# Interface review of a minibinder for a PepSY domain-containing protein

The starting design was an 87-residue minibinder that laid its third helix across a helix and neighbouring strands of its target, a PepSY domain-containing protein from Bacillota. The binder's N-terminal loop reached an adjacent patch, and its first helix met the edge of the site. All structures and outcomes here are computer predictions, and none was measured.

Target sequence: MKSMFVKGGIALALAAAFGVNAPVVDAASIVPVQPTVAVVDANHAAIVGANTLLNAFIQQHPKAAITEIAFDGEDGQIKYEVEGFDSTGKYELKYNYNTNQIGETKEGAYKVSLEKKAFDPTRILTPDAVVNFAFAQTKGQATSLNSWSVKNEKGRFVYDVEFGAANHQEIEVHVDAFTGELVSVKGVK

Starting binder sequence: QSAARRAGYVSGGAATPEHQAVFYEVYEKNKDLDDDEAIKAKIRPALREEFFRTNPPTPEGEEAFERALAELERLFDLLMRLRRAKQ

Co-folded model of the target and the binder:
Amino acid sequence: MKSMFVKGGIALALAAAFGVNAPVVDAASIVPVQPTVAVVDANHAAIVGANTLLNAFIQQHPKAAITEIAFDGEDGQIKYEVEGFDSTGKYELKYNYNTNQIGETKEGAYKVSLEKKAFDPTRILTPDAVVNFAFAQTKGQATSLNSWSVKNEKGRFVYDVEFGAANHQEIEVHVDAFTGELVSVKGVK
Amino acid sequence: QSAARRAGYVSGGAATPEHQAVFYEVYEKNKDLDDDEAIKAKIRPALREEFFRTNPPTPEGEEAFERALAELERLFDLLMRLRRAKQ
Repeated sequence: MKSMFVKGGIALALAAAFGVNAPVVDAASIVPVQPTVAVVDANHAAIVGANTLLNAFIQQHPKAAITEIAFDGEDGQIKYEVEGFDSTGKYELKYNYNTNQIGETKEGAYKVSLEKKAFDPTRILTPDAVVNFAFAQTKGQATSLNSWSVKNEKGRFVYDVEFGAANHQEIEVHVDAFTGELVSVKGVK
Repeated sequence: QSAARRAGYVSGGAATPEHQAVFYEVYEKNKDLDDDEAIKAKIRPALREEFFRTNPPTPEGEEAFERALAELERLFDLLMRLRRAKQ
């Protein structure tokens, strides 16, 4: 049975901030492993910060297409990045939460090749849903959320989610940003 | 702009698109005052009116309002920093 969230829309996307539009049922797993409180709390803060920076970017560039959204909580600092382009150029907006420093750089001129790197942020899976799914792929080894980003990688739009694990190890999970398909897992023993 | 009003690009924020629309209206009218606290003093009552149009005025509602306000005041701070950095 499809969940009522499959119909996703603007109003449902706001209400479905609590999950994906449809639950993913993995035939190999009946009960998914739930993220730790630490991972959930870190990701909630990350989502708020990333959304704030995205709104700031769109206010600066109302006609821009978005090519990357990123959160990085490594090395005791919390950083956010949004990248996009319009007819005037390609731009990157960065924010460091700890220092409260924000800056924009022009990365280059408009090029038609940028068009295939663009995605509609309202059409991708939420970072909440993706991080929950990615955590389950770590087989209980993840201890912290280090970072995530969403962008085009080799012609595919993916979330790259990085977790910390024991002994300073890192686990990287790539998830298709539109379908939720697992692309890869690296660093799981 | 319509992309900004779809404020669910990255879900989980306390402020809804309707709250953001009220915020942007106040911001655009007042950003040239160059007095951040004066502008925030205008944001609060405008946001409060919109927030409690659809939310009950309970203690939980007041807490949710304060979270939405804090989120939009953070956005305000970023936008003013960007404007000043470009001047």

On the binder's third helix, L75, L78, L79 and L82 covered a target surface that included T52, A56, L93, Y95 and I102. At either end, binder R74 hydrogen-bonded to target Y95 and binder K86 to target Q60. Y24 and E28 of the first helix met target Q59, while the binder's loop lay against target N51, L54, I69 and P127, among others.

## S11F and A14Y

The first variant made two replacements in the binder's loop, S11F and A14Y, and the modelled interaction became much stronger. S11 had rested against target T126, whereas F11 lay against target L54, I69 and P127 and made a backbone hydrogen bond to N51. Y14 reached target V48, where alanine had made no lasting contact.

The pose shifted too: binder E71 gained contact with target V48 and a hydrogen bond to N51, and binder V10 left target P127. Covering nonpolar surface with larger side chains probably helped, though neither replacement can be credited alone. This variant became the current lead.

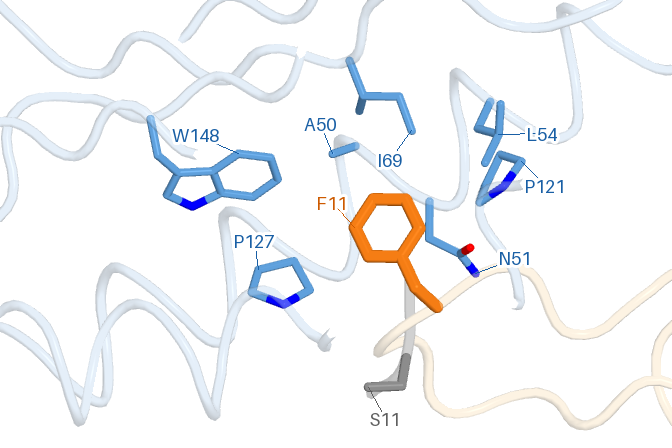
S11F is shown with target N51, L54, I69 and P127, with the old side chain gray, the new one orange and target residues blue. Dashes in these pictures mark polar contacts in a single prediction; the description keeps to bonds found in a majority of the models.

## L78E and L82A

Combining L78E and L82A in the third helix put the design far behind the current lead in the prediction. L78 had sat against target T52, Y95 and I102, and L82 against target Q60, L93 and I102. The variant could not be placed reliably, so its contacts are unknown. Glutamate would bring a charge to a largely nonpolar patch and alanine would leave part of it uncovered, and either could have been costly.

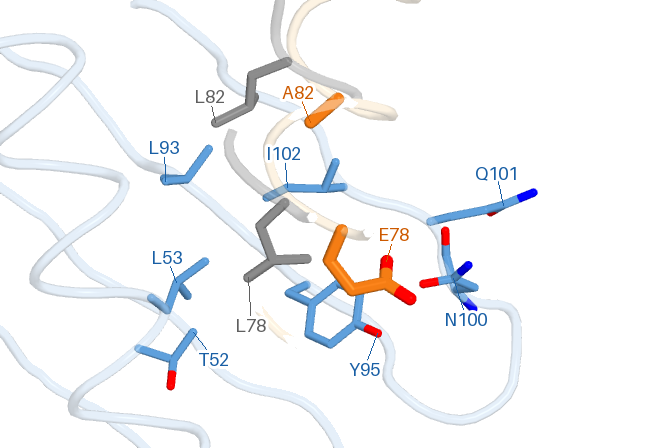
L78E and L82A are laid onto the earlier design's pose beside target T52, L93, Y95 and I102.

## L75N

Predicted affinity decreased sharply with L75N alone. This third-helix leucine had lain against T52, N55 and A56 on the target's helix, and no dependable binding pose emerged without it. Asparagine is close to leucine in size, but its amide needs hydrogen-bond partners when buried, so the loss of nonpolar character is the likely cause.

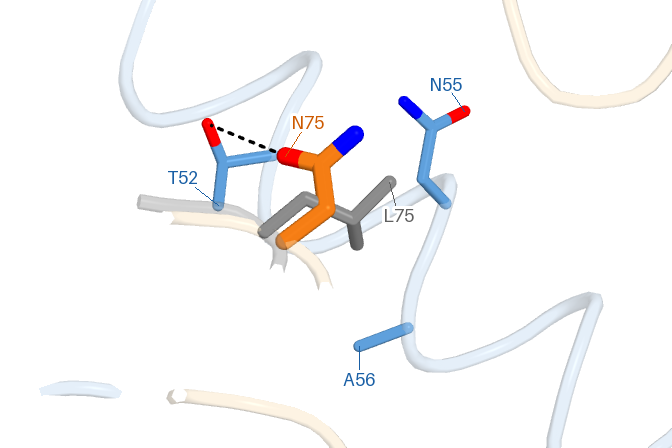
L75N is shown beside target T52, N55 and A56.

## L78V and K86H

The variant carrying L78V and K86H, both in the third helix, ranked far worse. In the current lead, L78 touched target Y95 and I102, and K86 lay near target Q60. The variant had no trustworthy pose to compare. Valine is nonpolar but shorter than leucine and less suited to a helix, which may have mattered, although the histidine's effect cannot be separated out.

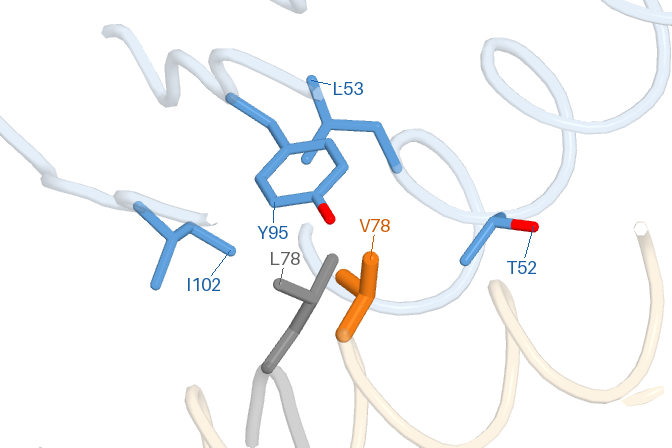
L78V appears with target T52, L53, Y95 and I102.

## R81Q

R81Q, also in the third helix, was predicted to stabilize the complex. Arginine had contacted target N100 and I102 and hydrogen-bonded to the N100 backbone. Glutamine kept that bond and the I102 contact, and added a hydrogen bond to the I102 backbone. Its amide can both donate and accept, which plausibly suits the exposed backbone of a strand. The replacement was carried forward into the current lead.

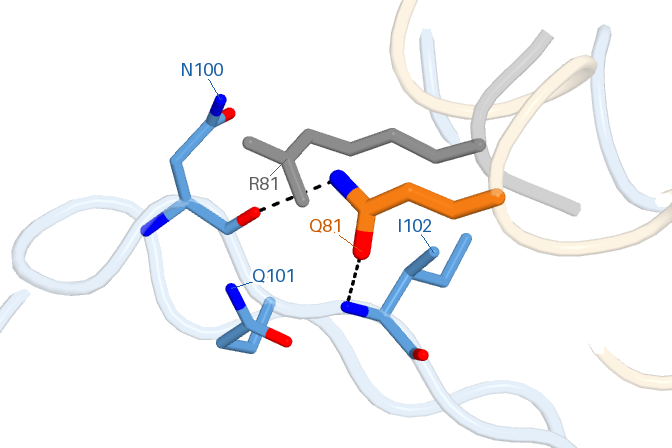
R81Q is shown alongside target N100, Q101 and I102.

## Q1E and F11L

With Q1E at the binder's N-terminus and F11L in its loop, predicted affinity increased. Q1 had only grazed target P62, and E1 made no persistent contact. F11 had by now been lying against target N51, I69, P127 and W148. L11 gave up W148, kept the others, and picked up A50, L54 and a backbone hydrogen bond to N51.

The contacts suggest that leucine fitted this hollow better than the flat ring, but neither replacement was tried alone. Both became part of the current lead.

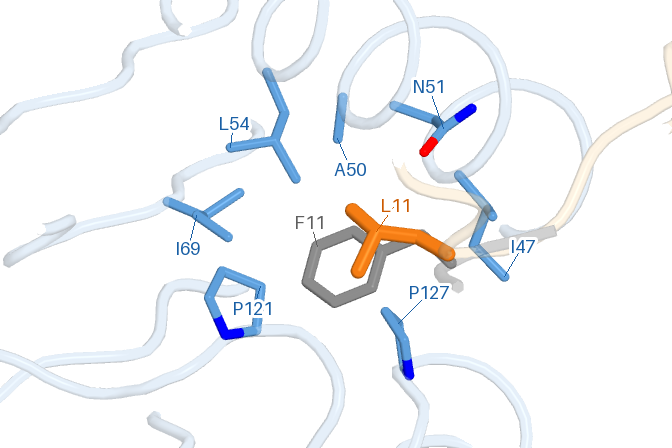
F11L is shown among target A50, N51, L54, I69 and P127.

## L82F

The modelled interaction became much weaker with L82F. Phenylalanine retained the third-helix leucine's contacts with target Q60, L93 and I102 and extended to E104, while binder L78 gained contact with target T52. These contacts do not explain the loss. The rigid ring may have fitted awkwardly in a space suited to leucine.

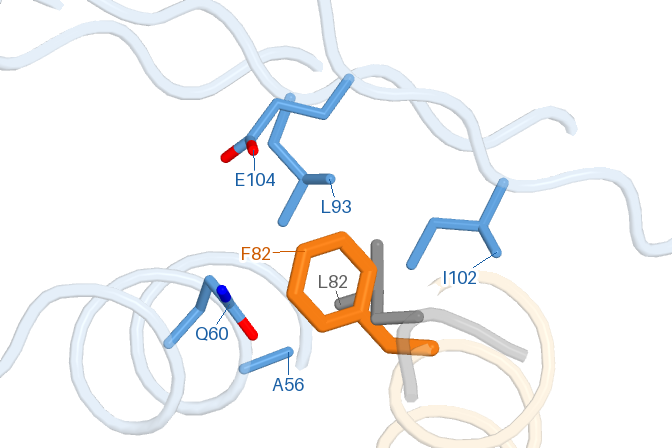
L82F appears with target Q60, L93, I102 and E104.

## G8K and L78T

G8K in the loop, together with L78T in the third helix, came out far behind in the prediction. G8 had only brushed target N55, while L78 had rested on target Y95 and I102. No reliable arrangement was found for the variant. Threonine is shorter and more polar than leucine and probably covered that patch poorly, though losing a flexible glycine could also have disturbed the loop.

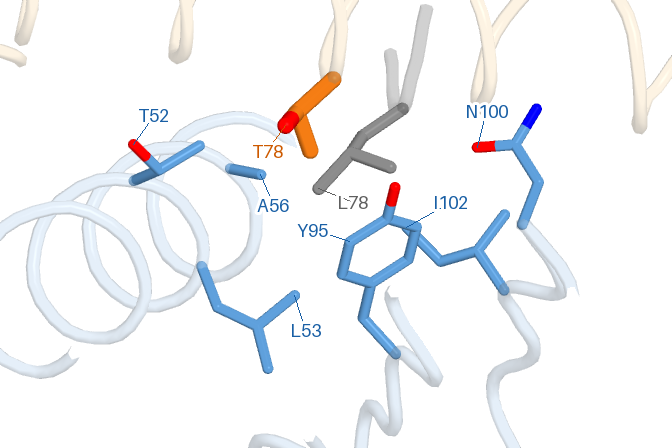
L78T is shown near target T52, A56, Y95 and I102.

## V10S

The loop replacement V10S left predicted affinity about the same and was not kept. Valine and serine each made only marginal contact with target N51, which may explain the tolerance. A new hydrogen bond between binder Y14 and target H44 brought no evident advantage.

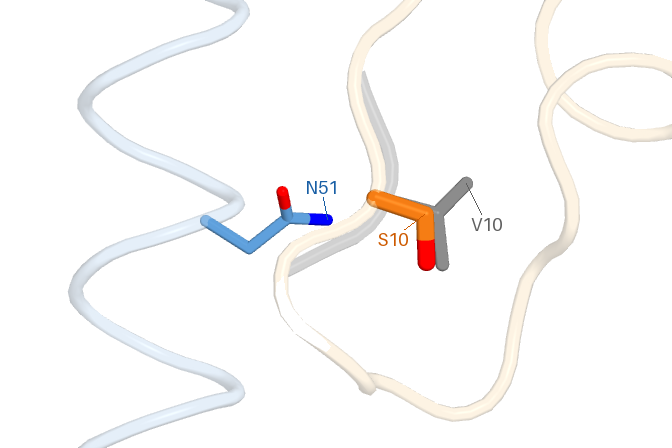
V10S is shown next to target N51.

## L78Q and K86H

Pairing L78Q with K86H was predicted to destabilize the complex greatly. L78 had been seated against target Y95 and I102, whereas K86 only skimmed target Q60 and E104. The variant's position on the target was too uncertain to read. A polar amide at the more closely packed site is the likelier cause, but the histidine may have contributed.

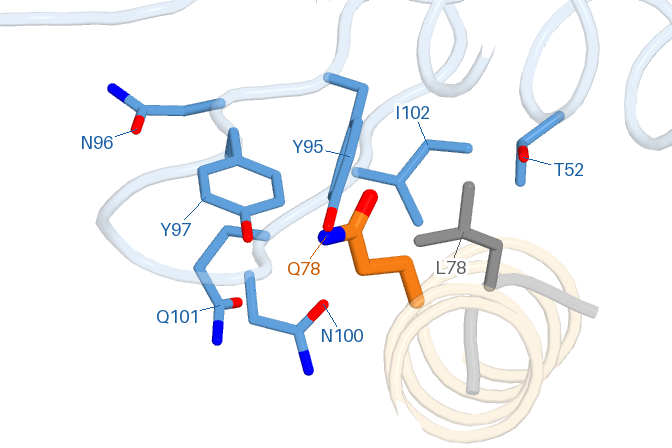
L78Q is laid onto the earlier design's pose near target T52, Y95, N100 and I102.

## E28R

Reversing a charge in the first helix with E28R made little difference to the ranking, and the current lead kept its glutamate. E28 had hydrogen-bonded to target Q59, and arginine found no steady partner. The bond apparently contributed little, as is common at an interface rim, where water can satisfy the same groups.

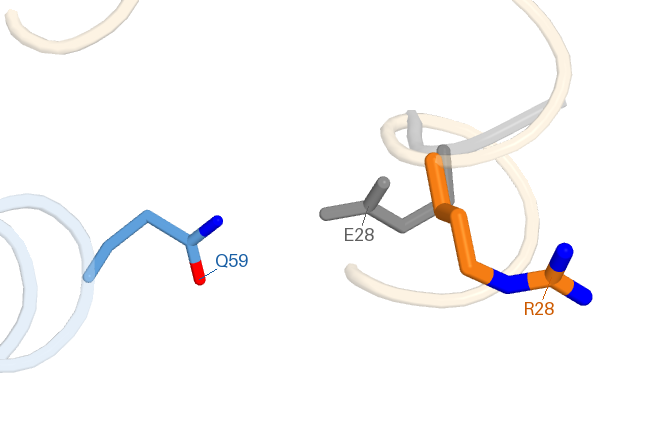
E28R appears beside target Q59.

## R6K and G8H

The modelled interaction was essentially unchanged by the loop replacements R6K and G8H, and neither was carried forward. At binder position 6, neither arginine nor lysine held a lasting target contact. Histidine at position 8, like glycine, scarcely reached target N55. Both positions seem to have been peripheral in this pose.

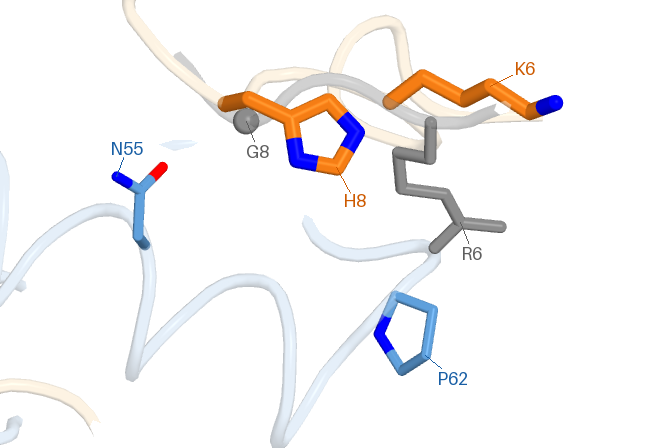
G8H and R6K are shown with target N55 and P62.

## R74D

R74D, in the third helix, ranked about level with the current lead and was not adopted. Arginine had lain against target Y95 and Y97 and hydrogen-bonded to both and to N100. Aspartate lost all of this and made only a glancing contact with target T52. The contacts do not account for so small an effect, but they show that an elaborate polar network can be dispensable in the prediction.

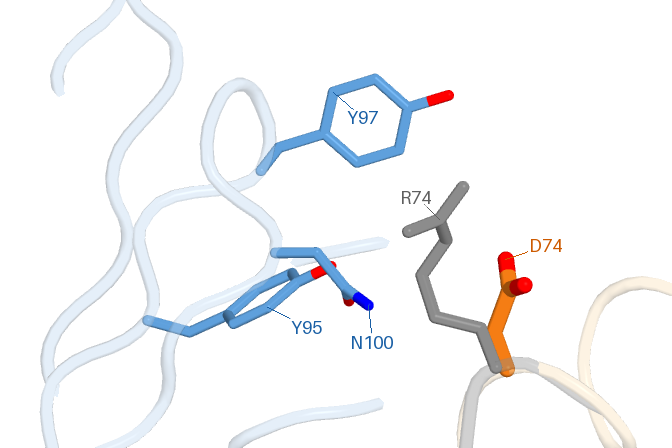
R74D is shown near target Y95, Y97 and N100.

## Y24H and E71S

Predicted affinity decreased steeply when Y24H in the first helix was combined with E71S in the third. H24 kept the tyrosine's contact with target Q59 and added target L14, while S71 lost the glutamate's contact with target V48.

The binder also moved. Its Y27 met target Q59, its L11 left target L54, and its R74 lost the hydrogen bond to target Y97. The cost may have come from this wider reseating, which cannot be assigned to either replacement.

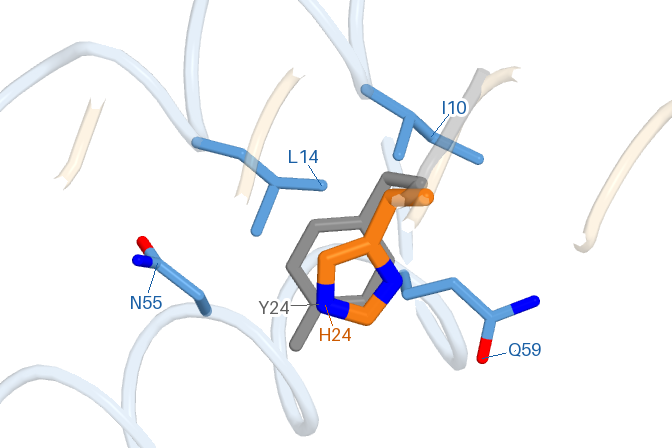
Y24H is shown near target L14 and Q59, with the old binder laid onto the new pose.

## E71V and R74Y

The third-helix pair E71V and R74Y ranked far worse than the current lead. E71 had touched target V48, and R74 had engaged target Y95, Y97 and N100. The variant yielded no credible pose. Since R74D had been tolerated, losing arginine seems an insufficient explanation, which leaves the change at position 71, the bulk of tyrosine, or both.

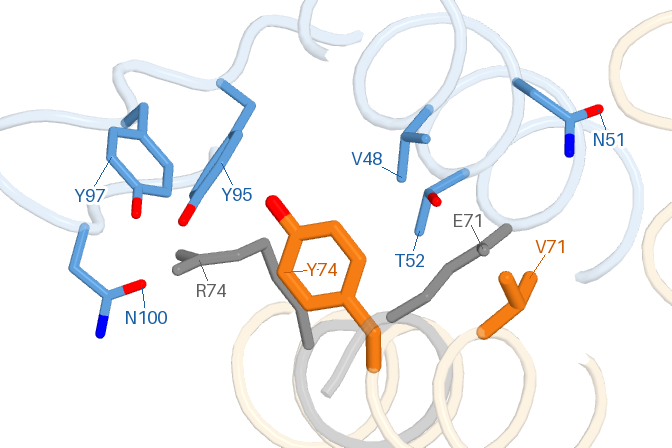
R74Y and E71V appear with target V48, N51, Y95, Y97 and N100.

## E71F and R74W

Aromatic replacements at the same positions, E71F and R74W, made the modelled interaction much weaker. F71 contacted target N51 and T52 in place of V48. W74 spread over target V48, G49, T52, Y95 and Y97, keeping a hydrogen bond only to Y95. Such broad contact does not readily explain the decline. Crowding by the large rings or removal of the glutamate might be responsible.

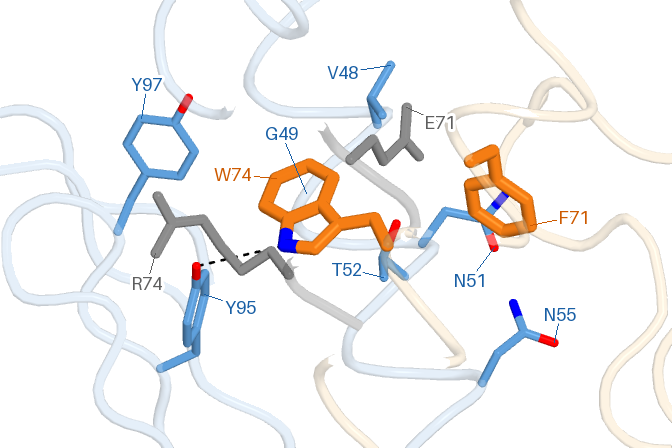
R74W and E71F are shown among target V48, N51, T52, Y95 and Y97.

## L78Y

On its own, L78Y came out behind in the prediction. Tyrosine preserved the leucine's contacts with target Y95 and I102 and also reached T52, L53 and A56, while binder R74 lost its hydrogen bond to target Y97. Given the R74D result, that bond is unlikely to be the whole reason. More plausibly, a larger ring with a polar tip matched this third-helix site less well than leucine.

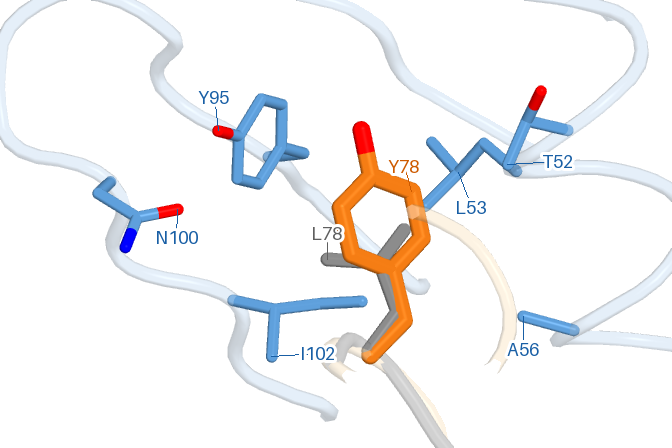
L78Y is shown with target T52, L53, A56, Y95 and I102.

## The final design: Q1E, S11L, A14Y and R81Q

The best design overall was the lead established by Q1E and F11L, which also carried A14Y and R81Q. It ranked far better than the start, and its interface was predicted with confidence.

Final binder sequence: ESAARRAGYVLGGYATPEHQAVFYEVYEKNKDLDDDEAIKAKIRPALREEFFRTNPPTPEGEEAFERALAELERLFDLLMQLRRAKQ

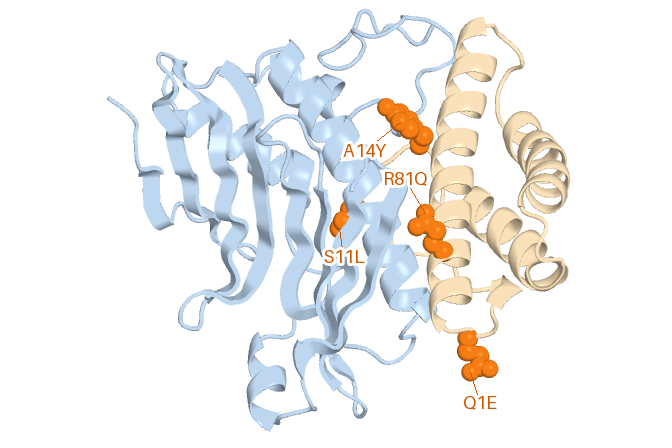
The whole final complex is shown with the target pale blue, the binder pale orange and the side chains that differ from the start as orange spheres.

## What this target wants from a binder

The predictions favored a helical face with leucines at binder positions 75, 78 and 82, covering target T52, A56, L93, Y95 and I102. Binder L79 belonged to this face but was never varied. Both polarity and shape appeared to matter: L75N, L78Y and L82F each lost ground alone, and every pair that put a shorter or polar residue at position 78 fell far behind.

Beside that core, the predictions favored a nonpolar side chain at binder position 11, facing target L54, I69 and P127, with leucine in the best design. Tyrosine at position 14 covered target V48, though both loop choices were assessed only in pairs. Glutamine at binder position 81, hydrogen-bonded to the backbone of target N100 and I102, was the one gain traced to a single replacement.

Binder positions 6, 8, 10, 28 and 74 each tolerated at least one replacement. Keeping binder E71 and Y24 is the cautious choice, since every variant that altered them ranked far worse, although neither was changed alone. Above all, the predictions argued against polar groups on the leucine face and against aromatic rings at binder positions 78 and 82 or jointly at 71 and 74, even where those rings touched more of the target.